# Side-chain substitutions in a minibinder against the YcgL domain-containing protein DFR30_0447

The target was the YcgL domain-containing protein DFR30_0447 from Gammaproteobacteria.

Target sequence: MRMQCLVYKSLRQFDYYLFVKKGEDMERVPDALKTLLGNLEFVTDVELHDQRKLAQADVVEVMAQIEAEGYYLQMPPRQGLDHDIS

Starting minibinder sequence: PSKREKLKNAIAELLVIMHKQGRVTKGQMKDYAGFFWELFKNDFDFERFDSFEEFEKFFNEEVIPEAKRRLQ

All structures of target and binder were computed models, and the binding outcomes drawn from them were predictions rather than measurements.

## The contact face of binder helix 2

Trial 1 made the substitution L39A in binder helix 2, where leucine had packed against target R12 and L36 and formed a backbone hydrogen bond to R12. The variant outperformed the starting design in silico and became the reference, the design on which further substitutions were made and judged. Alanine kept the hydrogen bond but gave up the packing. Elsewhere, binder F35 gained contact with target Q13, and binder E13 eased away from target P30. A smaller side chain may have let the helix settle more comfortably against the target.

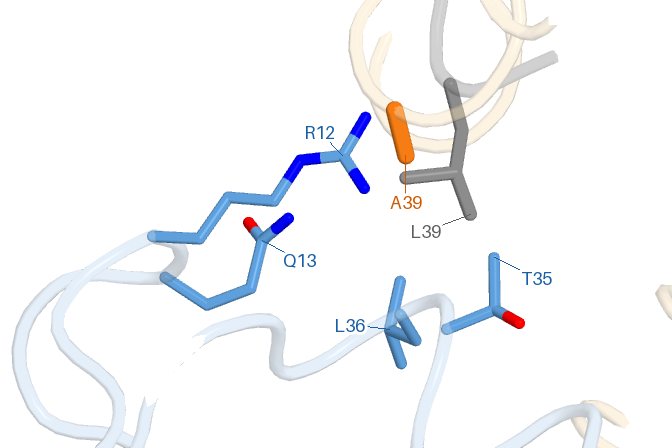
Binder L39A beside target R12, Q13, T35 and L36, with the old side chain in gray, the new one in orange and target residues in blue. Throughout, dashed lines are the polar contacts of just the one model drawn; the text follows the consensus of the predictions, so the two can differ.

Trial 2 introduced F35M one turn earlier, replacing a ring that lay against target Q13, Y16 and L36. This was predicted to improve binding, and L39A/F35M became the reference. Methionine retained the same partners, while binder F36 and A39 gained packing against target L36 and binder Y32 lost its packing against target R78. The flexible, nonpolar chain probably filled the site while leaving its neighbors more freedom to approach.

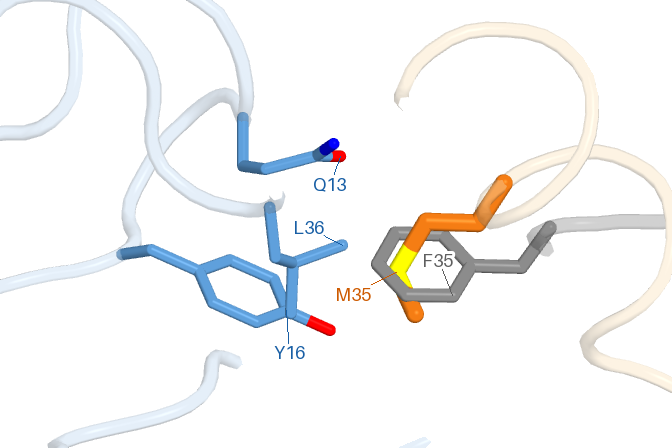
Binder F35M with target Q13, Y16 and L36.

Trial 3 tested A39Q. The alanine had touched target L36 and hydrogen-bonded through its backbone to target R12. The variant was predicted to bind far more weakly, so alanine stayed. Glutamine packed against and hydrogen-bonded to target Q13 and Y16, but the binder shifted, and its L14 left target A32 and L33 for Y16 and M75. Together with trial 1, this suggested that position 39 suited a small residue, and that new hydrogen bonds could not repay a disturbed fit.

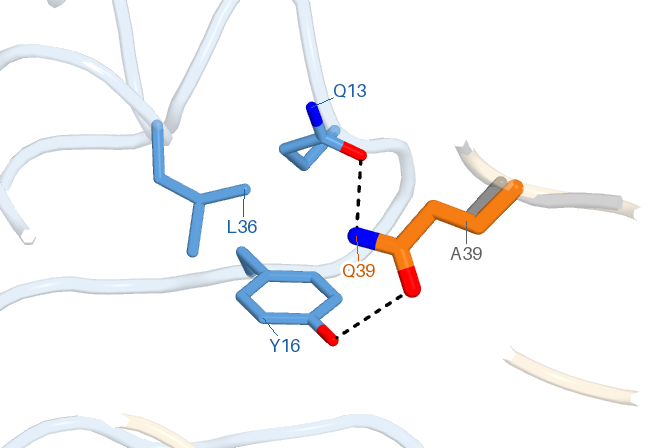
Binder A39Q near target Q13, Y16 and L36, with the old binder superimposed on the new pose.

In trial 4, F40Y added a hydroxyl to a helix 2 ring that rested on target T35. The substitution was computed to be strongly unfavorable and was not kept. Tyrosine preserved that contact and formed a hydrogen bond to the backbone of target A32, so the contacts alone did not explain the loss. One possibility was that removing water from the hydroxyl cost more than the bond returned.

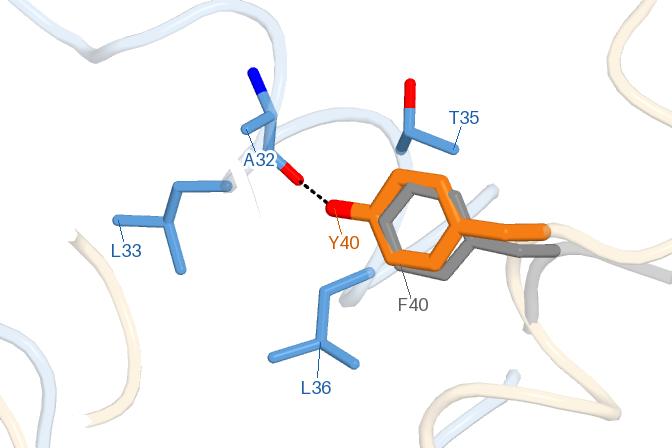
Binder F40Y beside target A32, L33, T35 and L36.

Trial 5 made Y32Q, also in helix 2, where tyrosine had leaned on target M75. It underperformed the reference in silico by a wide margin. Glutamine found no lasting partner on the target, and the salt bridge between binder D31 and target R78 disappeared. The ring may have both covered the methionine and helped to organize the neighboring contacts with that target loop.

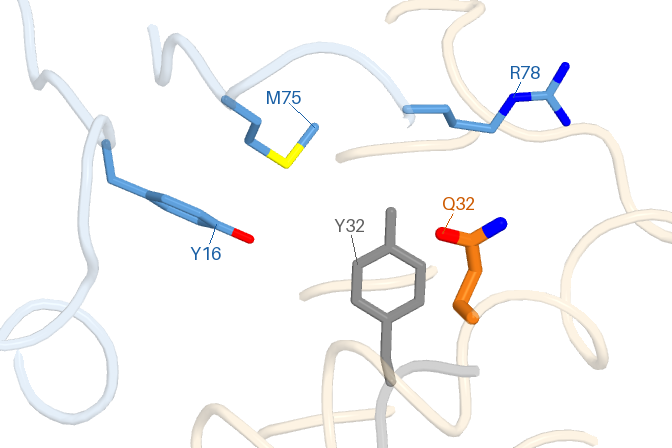
Binder Y32Q with target Y16, M75 and R78.

## Nonpolar side chains on binder helices 1 and 2

Trial 6 placed I17H in helix 1, where isoleucine had only grazed target P30 and Y71. Predicted binding was severely impaired, and the reference remained L39A/F35M. Histidine packed against target E69 and hydrogen-bonded to target Y71. Binder F40 also gained packing against target A32 and L36, and binder D43 a hydrogen bond to target T35. These gains did not account for the result, although a polar ring may have been a poor replacement for an aliphatic side chain.

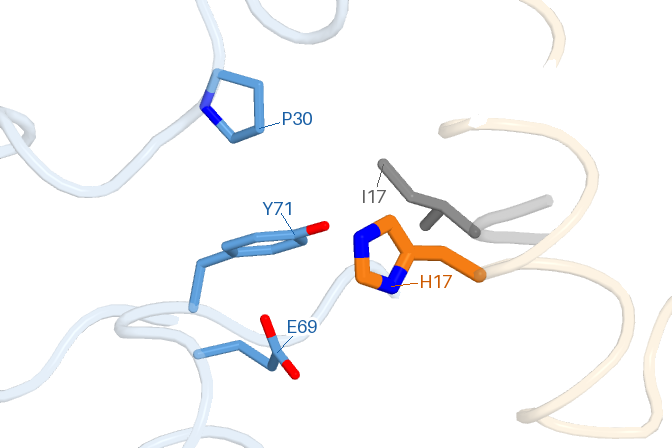
Binder I17H near target P30, E69 and Y71.

Trial 7 examined M35S in helix 2, shortening the side chain that spanned target Q13, Y16 and L36. The variant was predicted to bind much more weakly and was set aside. The binder changed pose, serine made only glancing contact with target R78, and binder A39 lost its backbone hydrogen bond to target R12. New packing by binder I17 and F40 did not compensate. Position 35 appeared to need enough nonpolar bulk to seat the helix, which serine could not supply.

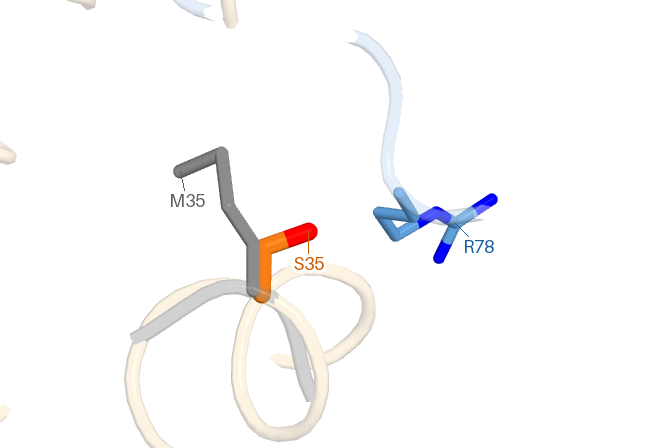
Binder M35S and target R78, with the old binder superimposed on the new pose.

In trial 8, L14R replaced a helix 1 leucine nestled against target A32, L33 and L36. The change was computed to be highly unfavorable, and leucine was retained. The variant could not be placed reliably on the target, so no new contacts could be assigned. A long, charged side chain was probably incompatible with this nonpolar patch on a target helix, which offered no side chain to balance the charge.

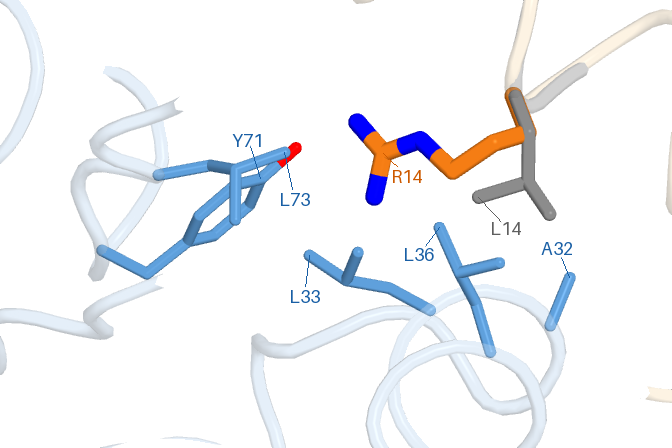
Binder L14R overlaid on the earlier design's pose, with target A32, L33, L36, Y71 and L73.

## Binder helix 1 beside target P30

Trial 9 made E13G at a glutamate that only brushed target P30 and A32. The variant greatly underperformed the reference in silico. Glycine held no persistent contact with the target, while binder Q21 gained packing against target Y72. Such small changes hardly explained the outcome. Because glycine makes a backbone more flexible and generally destabilizes helices, the cost may have arisen within helix 1 itself.

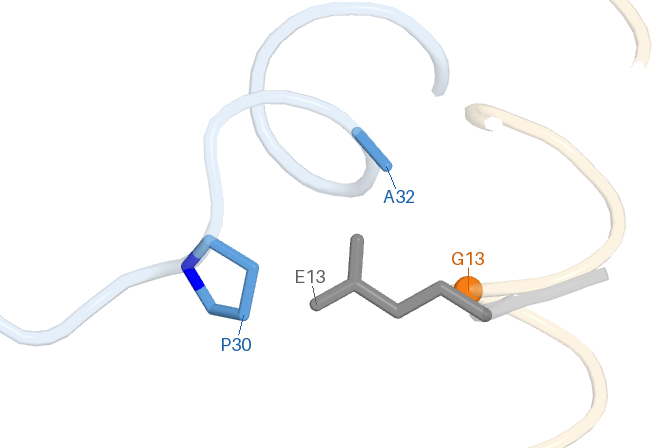
Binder E13G with target P30 and A32.

Trial 10 tested I17V, trimming one carbon from the isoleucine that lightly touched target P30 and Y71. This was predicted to impair binding greatly and was not carried forward. Valine packed against target Y71, while binder Q28 lost contact with target R78. The local contacts gave no clear cause, but the reach of isoleucine may have mattered more than its light contacts implied.

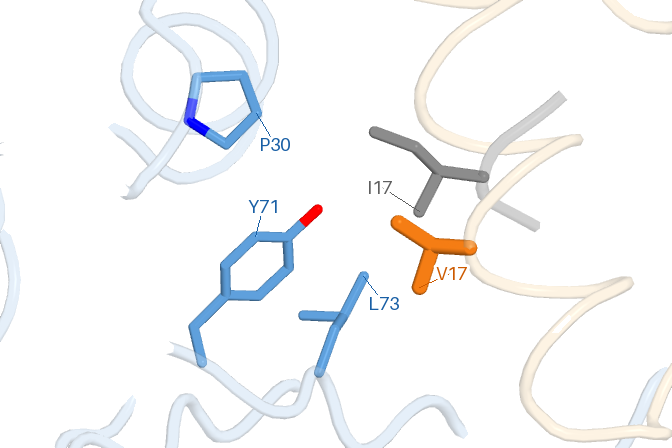
Binder I17V beside target P30, Y71 and L73.

Trial 11 introduced I17T at the same isoleucine, on the fringe of target P30 and Y71. Much weaker binding was predicted, and isoleucine stayed. Threonine only skimmed target Q65 and Y71, although binder Q21 and F40 gained packing elsewhere. Valine and threonine share the branching of isoleucine, so branching alone was evidently insufficient. Taken with histidine, they suggested a need for both its size and its nonpolar character.

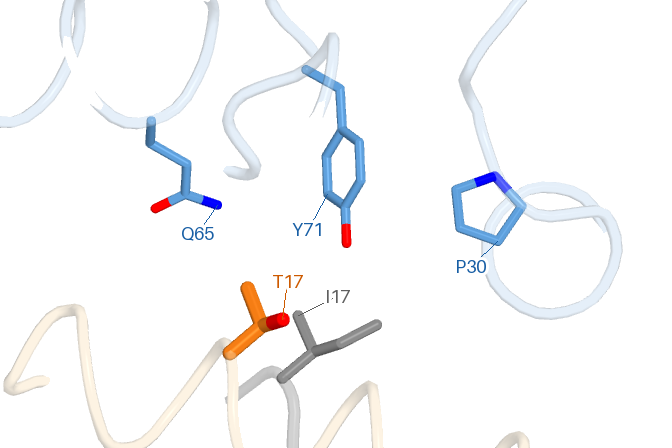
Binder I17T near target P30, Q65 and Y71.

## The target strand and loop from L73 to R78

In trial 12, Q28E put a negative charge on a helix 2 residue that packed against target R78. Predicted binding was essentially unchanged, and the reference kept glutamine. Glutamate maintained the packing and added a salt bridge to the arginine. The attraction may have been offset by the cost of drawing both charged groups partly out of water, as often happens on protein surfaces.

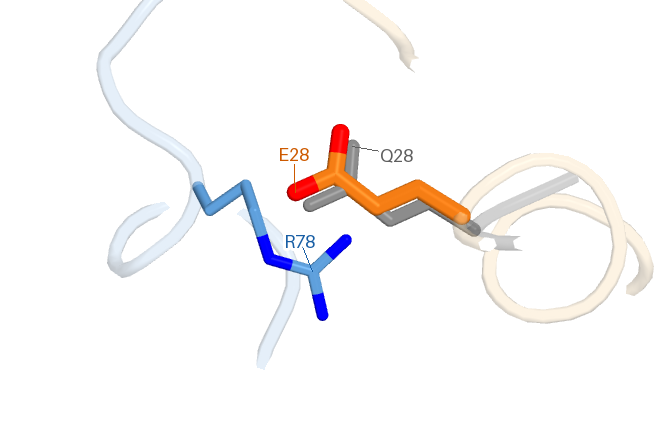
Binder Q28E with target R78.

Trial 13 made M18L in helix 1, where methionine had rested against target M75. The substitution was computed to be very unfavorable and was dropped. Leucine made only marginal contact with target L73 and M75. Binder Q21 lost its hydrogen bond to the target L73 backbone, while binder R23 formed bonds to that backbone and to target Q65. Although still hydrophobic, the shorter, branched side chain probably lacked the reach to fill this site.

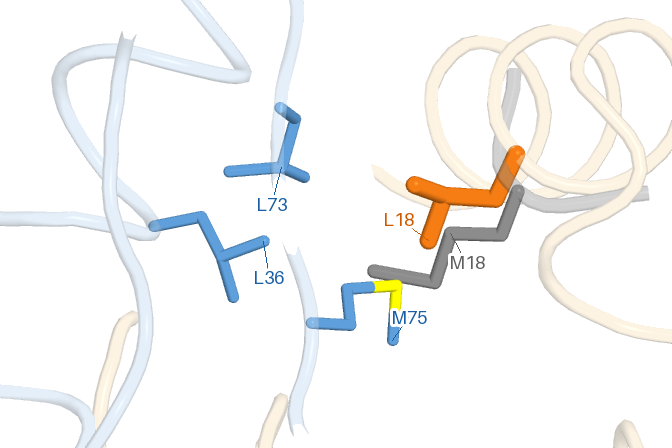
Binder M18L beside target L36, L73 and M75.

Trial 14 tested Y32W, enlarging the helix 2 ring that contacted target M75. In silico, the variant underperformed the reference heavily. Tryptophan still met target M75, but binder Q28 no longer packed against target R78. Aromatic character was therefore unlikely to be the whole requirement, and the larger ring may have disturbed the fit along the target loop.

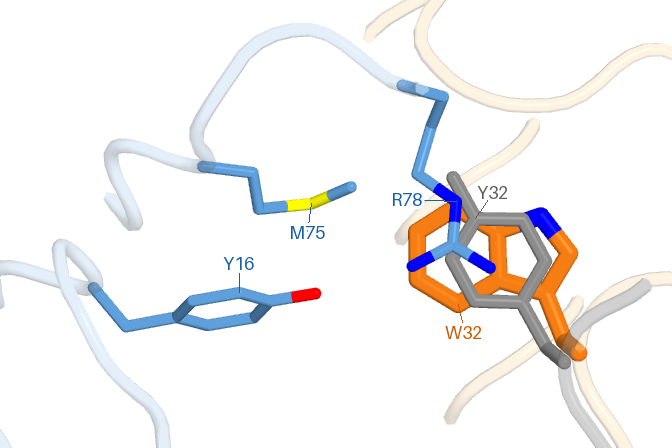
Binder Y32W with target Y16, M75 and R78.

Trial 15 introduced M18F at the helix 1 methionine that lay against target M75. The variant was predicted to bind more tightly, and L39A/F35M/M18F became the reference. Phenylalanine kept that contact and extended to target L36 and L73, linking nonpolar residues from a helix, a strand and a loop. Its broad ring apparently filled space that neither methionine nor leucine had occupied well.

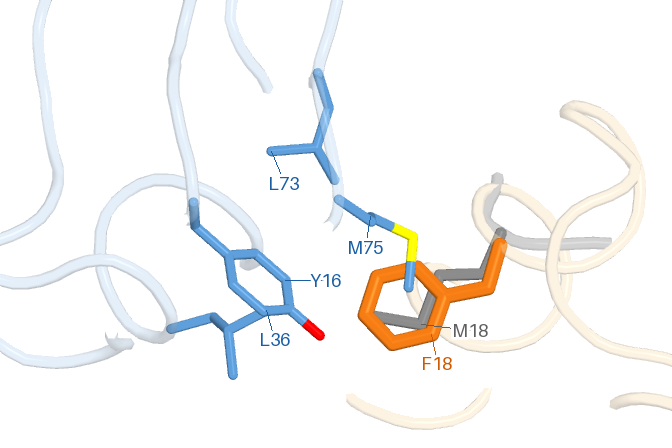
Binder M18F among target Y16, L36, L73 and M75.

In trial 16, R23L altered a binder loop arginine that packed against target M75 and hydrogen-bonded to the backbone of target M75 and P76. It was predicted to impair binding, so arginine was kept. Leucine preserved the packing, but its side chain could donate no hydrogen bonds. Binder Q21 also lost its bond to target L73 and gained contact with target Q65. This stretch of target backbone seemed to favor a polar partner over nonpolar contact alone.

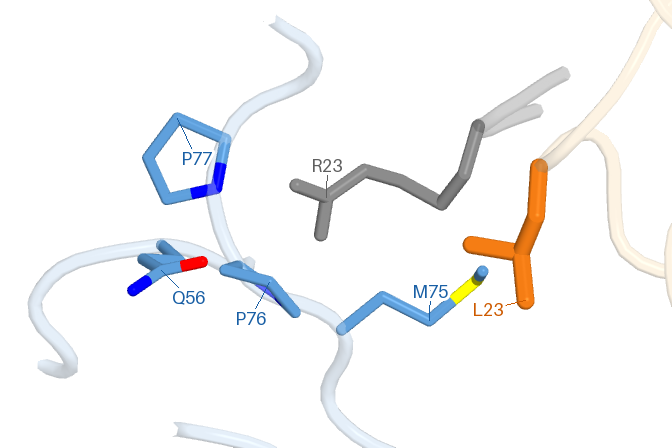
Binder R23L near target Q56, M75, P76 and P77.

## Contacts around the nonpolar patch

Trial 17 applied F40Y to the reference that now carried F18, with binder F40 still resting on target T35. The computed effect was strongly unfavorable, and phenylalanine remained. Tyrosine packed against target A32 and T35 and hydrogen-bonded to the A32 backbone, while binder Q21 lost its bond to target L73. The agreement with trial 4 suggested that the hydroxyl was poorly accommodated with either residue at binder position 18.

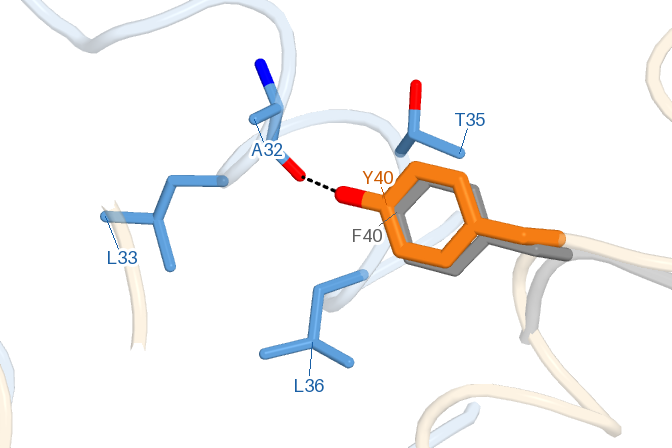
Binder F40Y with target A32, L33, T35 and L36.

Trial 18 made Q21A in helix 1, removing an amide side chain that packed against target L73 and hydrogen-bonded to its backbone. The variant performed about as well as the reference in silico and did not replace it. Alanine made no sustained target contact, and binder R23 lost its bond to the target P76 backbone. These interactions apparently contributed little on balance, or the helix-forming tendency of alanine offset their loss. Loss of the Q21 bond alone was thus an unlikely explanation for trials 13, 16 and 17.

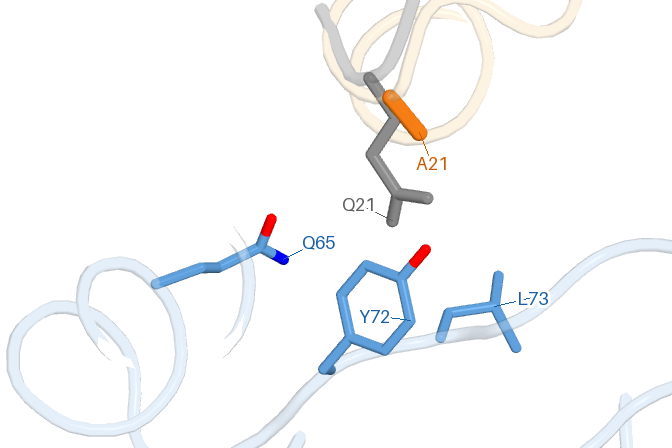
Binder Q21A beside target Q65, Y72 and L73.

Trial 19 tested Y32L. In this reference, the tyrosine had only light contacts with target Y16, M75, R78 and L81. The variant was predicted to bind far more weakly and was not adopted. Leucine merely grazed target L81, and binder D31 lost its salt bridge to target R78. Every replacement of binder Y32 had cost a neighbor its contact with that arginine, suggesting that the shape of tyrosine supported this part of the interface.

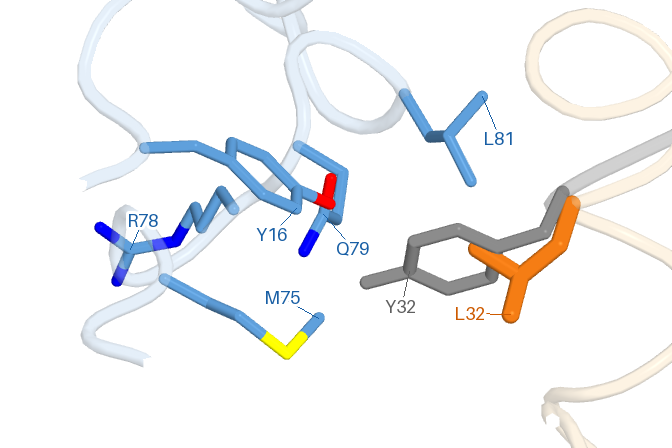
Binder Y32L with target Y16, M75, R78, Q79 and L81.

## The interface as a whole

The best design overall was L39A/F35M/M18F, which was predicted to bind far more tightly than the starting design.

Final minibinder sequence: PSKREKLKNAIAELLVIFHKQGRVTKGQMKDYAGMFWEAFKNDFDFERFDSFEEFEKFFNEEVIPEAKRRLQ

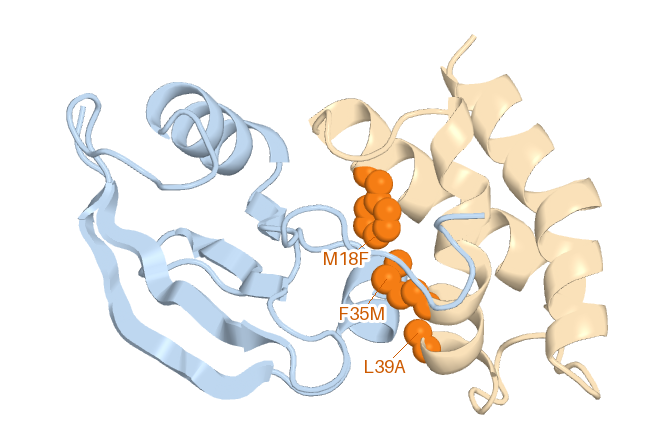
The final complex, with the target in pale blue, the binder in pale orange and the side chains that differ from the start as orange spheres.

The predictions favored a nonpolar surface built around target L36, which binder L14, F18, M35, F36 and A39 all contacted. On helix 1, they favored leucine at position 14 against target A32 and L33, phenylalanine at 18 reaching target L73 and M75, and isoleucine at 17. On helix 2, they favored a long, flexible methionine at 35, a small alanine at 39 with its backbone bonded to target R12, and phenylalanine at 40 against target T35.

Along the target loop from M75 to R78, the preferred binder kept a hydrogen-bonding arginine at 23 and tyrosine at 32. Binder D31 formed a salt bridge to target R78, although its contribution was never tested separately. Positions 21 and 28 were more permissive, accepting alanine and glutamate, respectively, with little predicted change.

The substitutions to avoid, by these predictions, were glycine at binder position 13, arginine at 14, smaller or polar residues at 17, leucine at 18 or 23, glutamine, leucine or tryptophan at 32, serine at 35, glutamine at 39 and tyrosine at 40. Among the variants tried, predicted binding improved when a nonpolar side chain was better matched to its site, whereas a new side-chain hydrogen bond or salt bridge was never enough to improve it.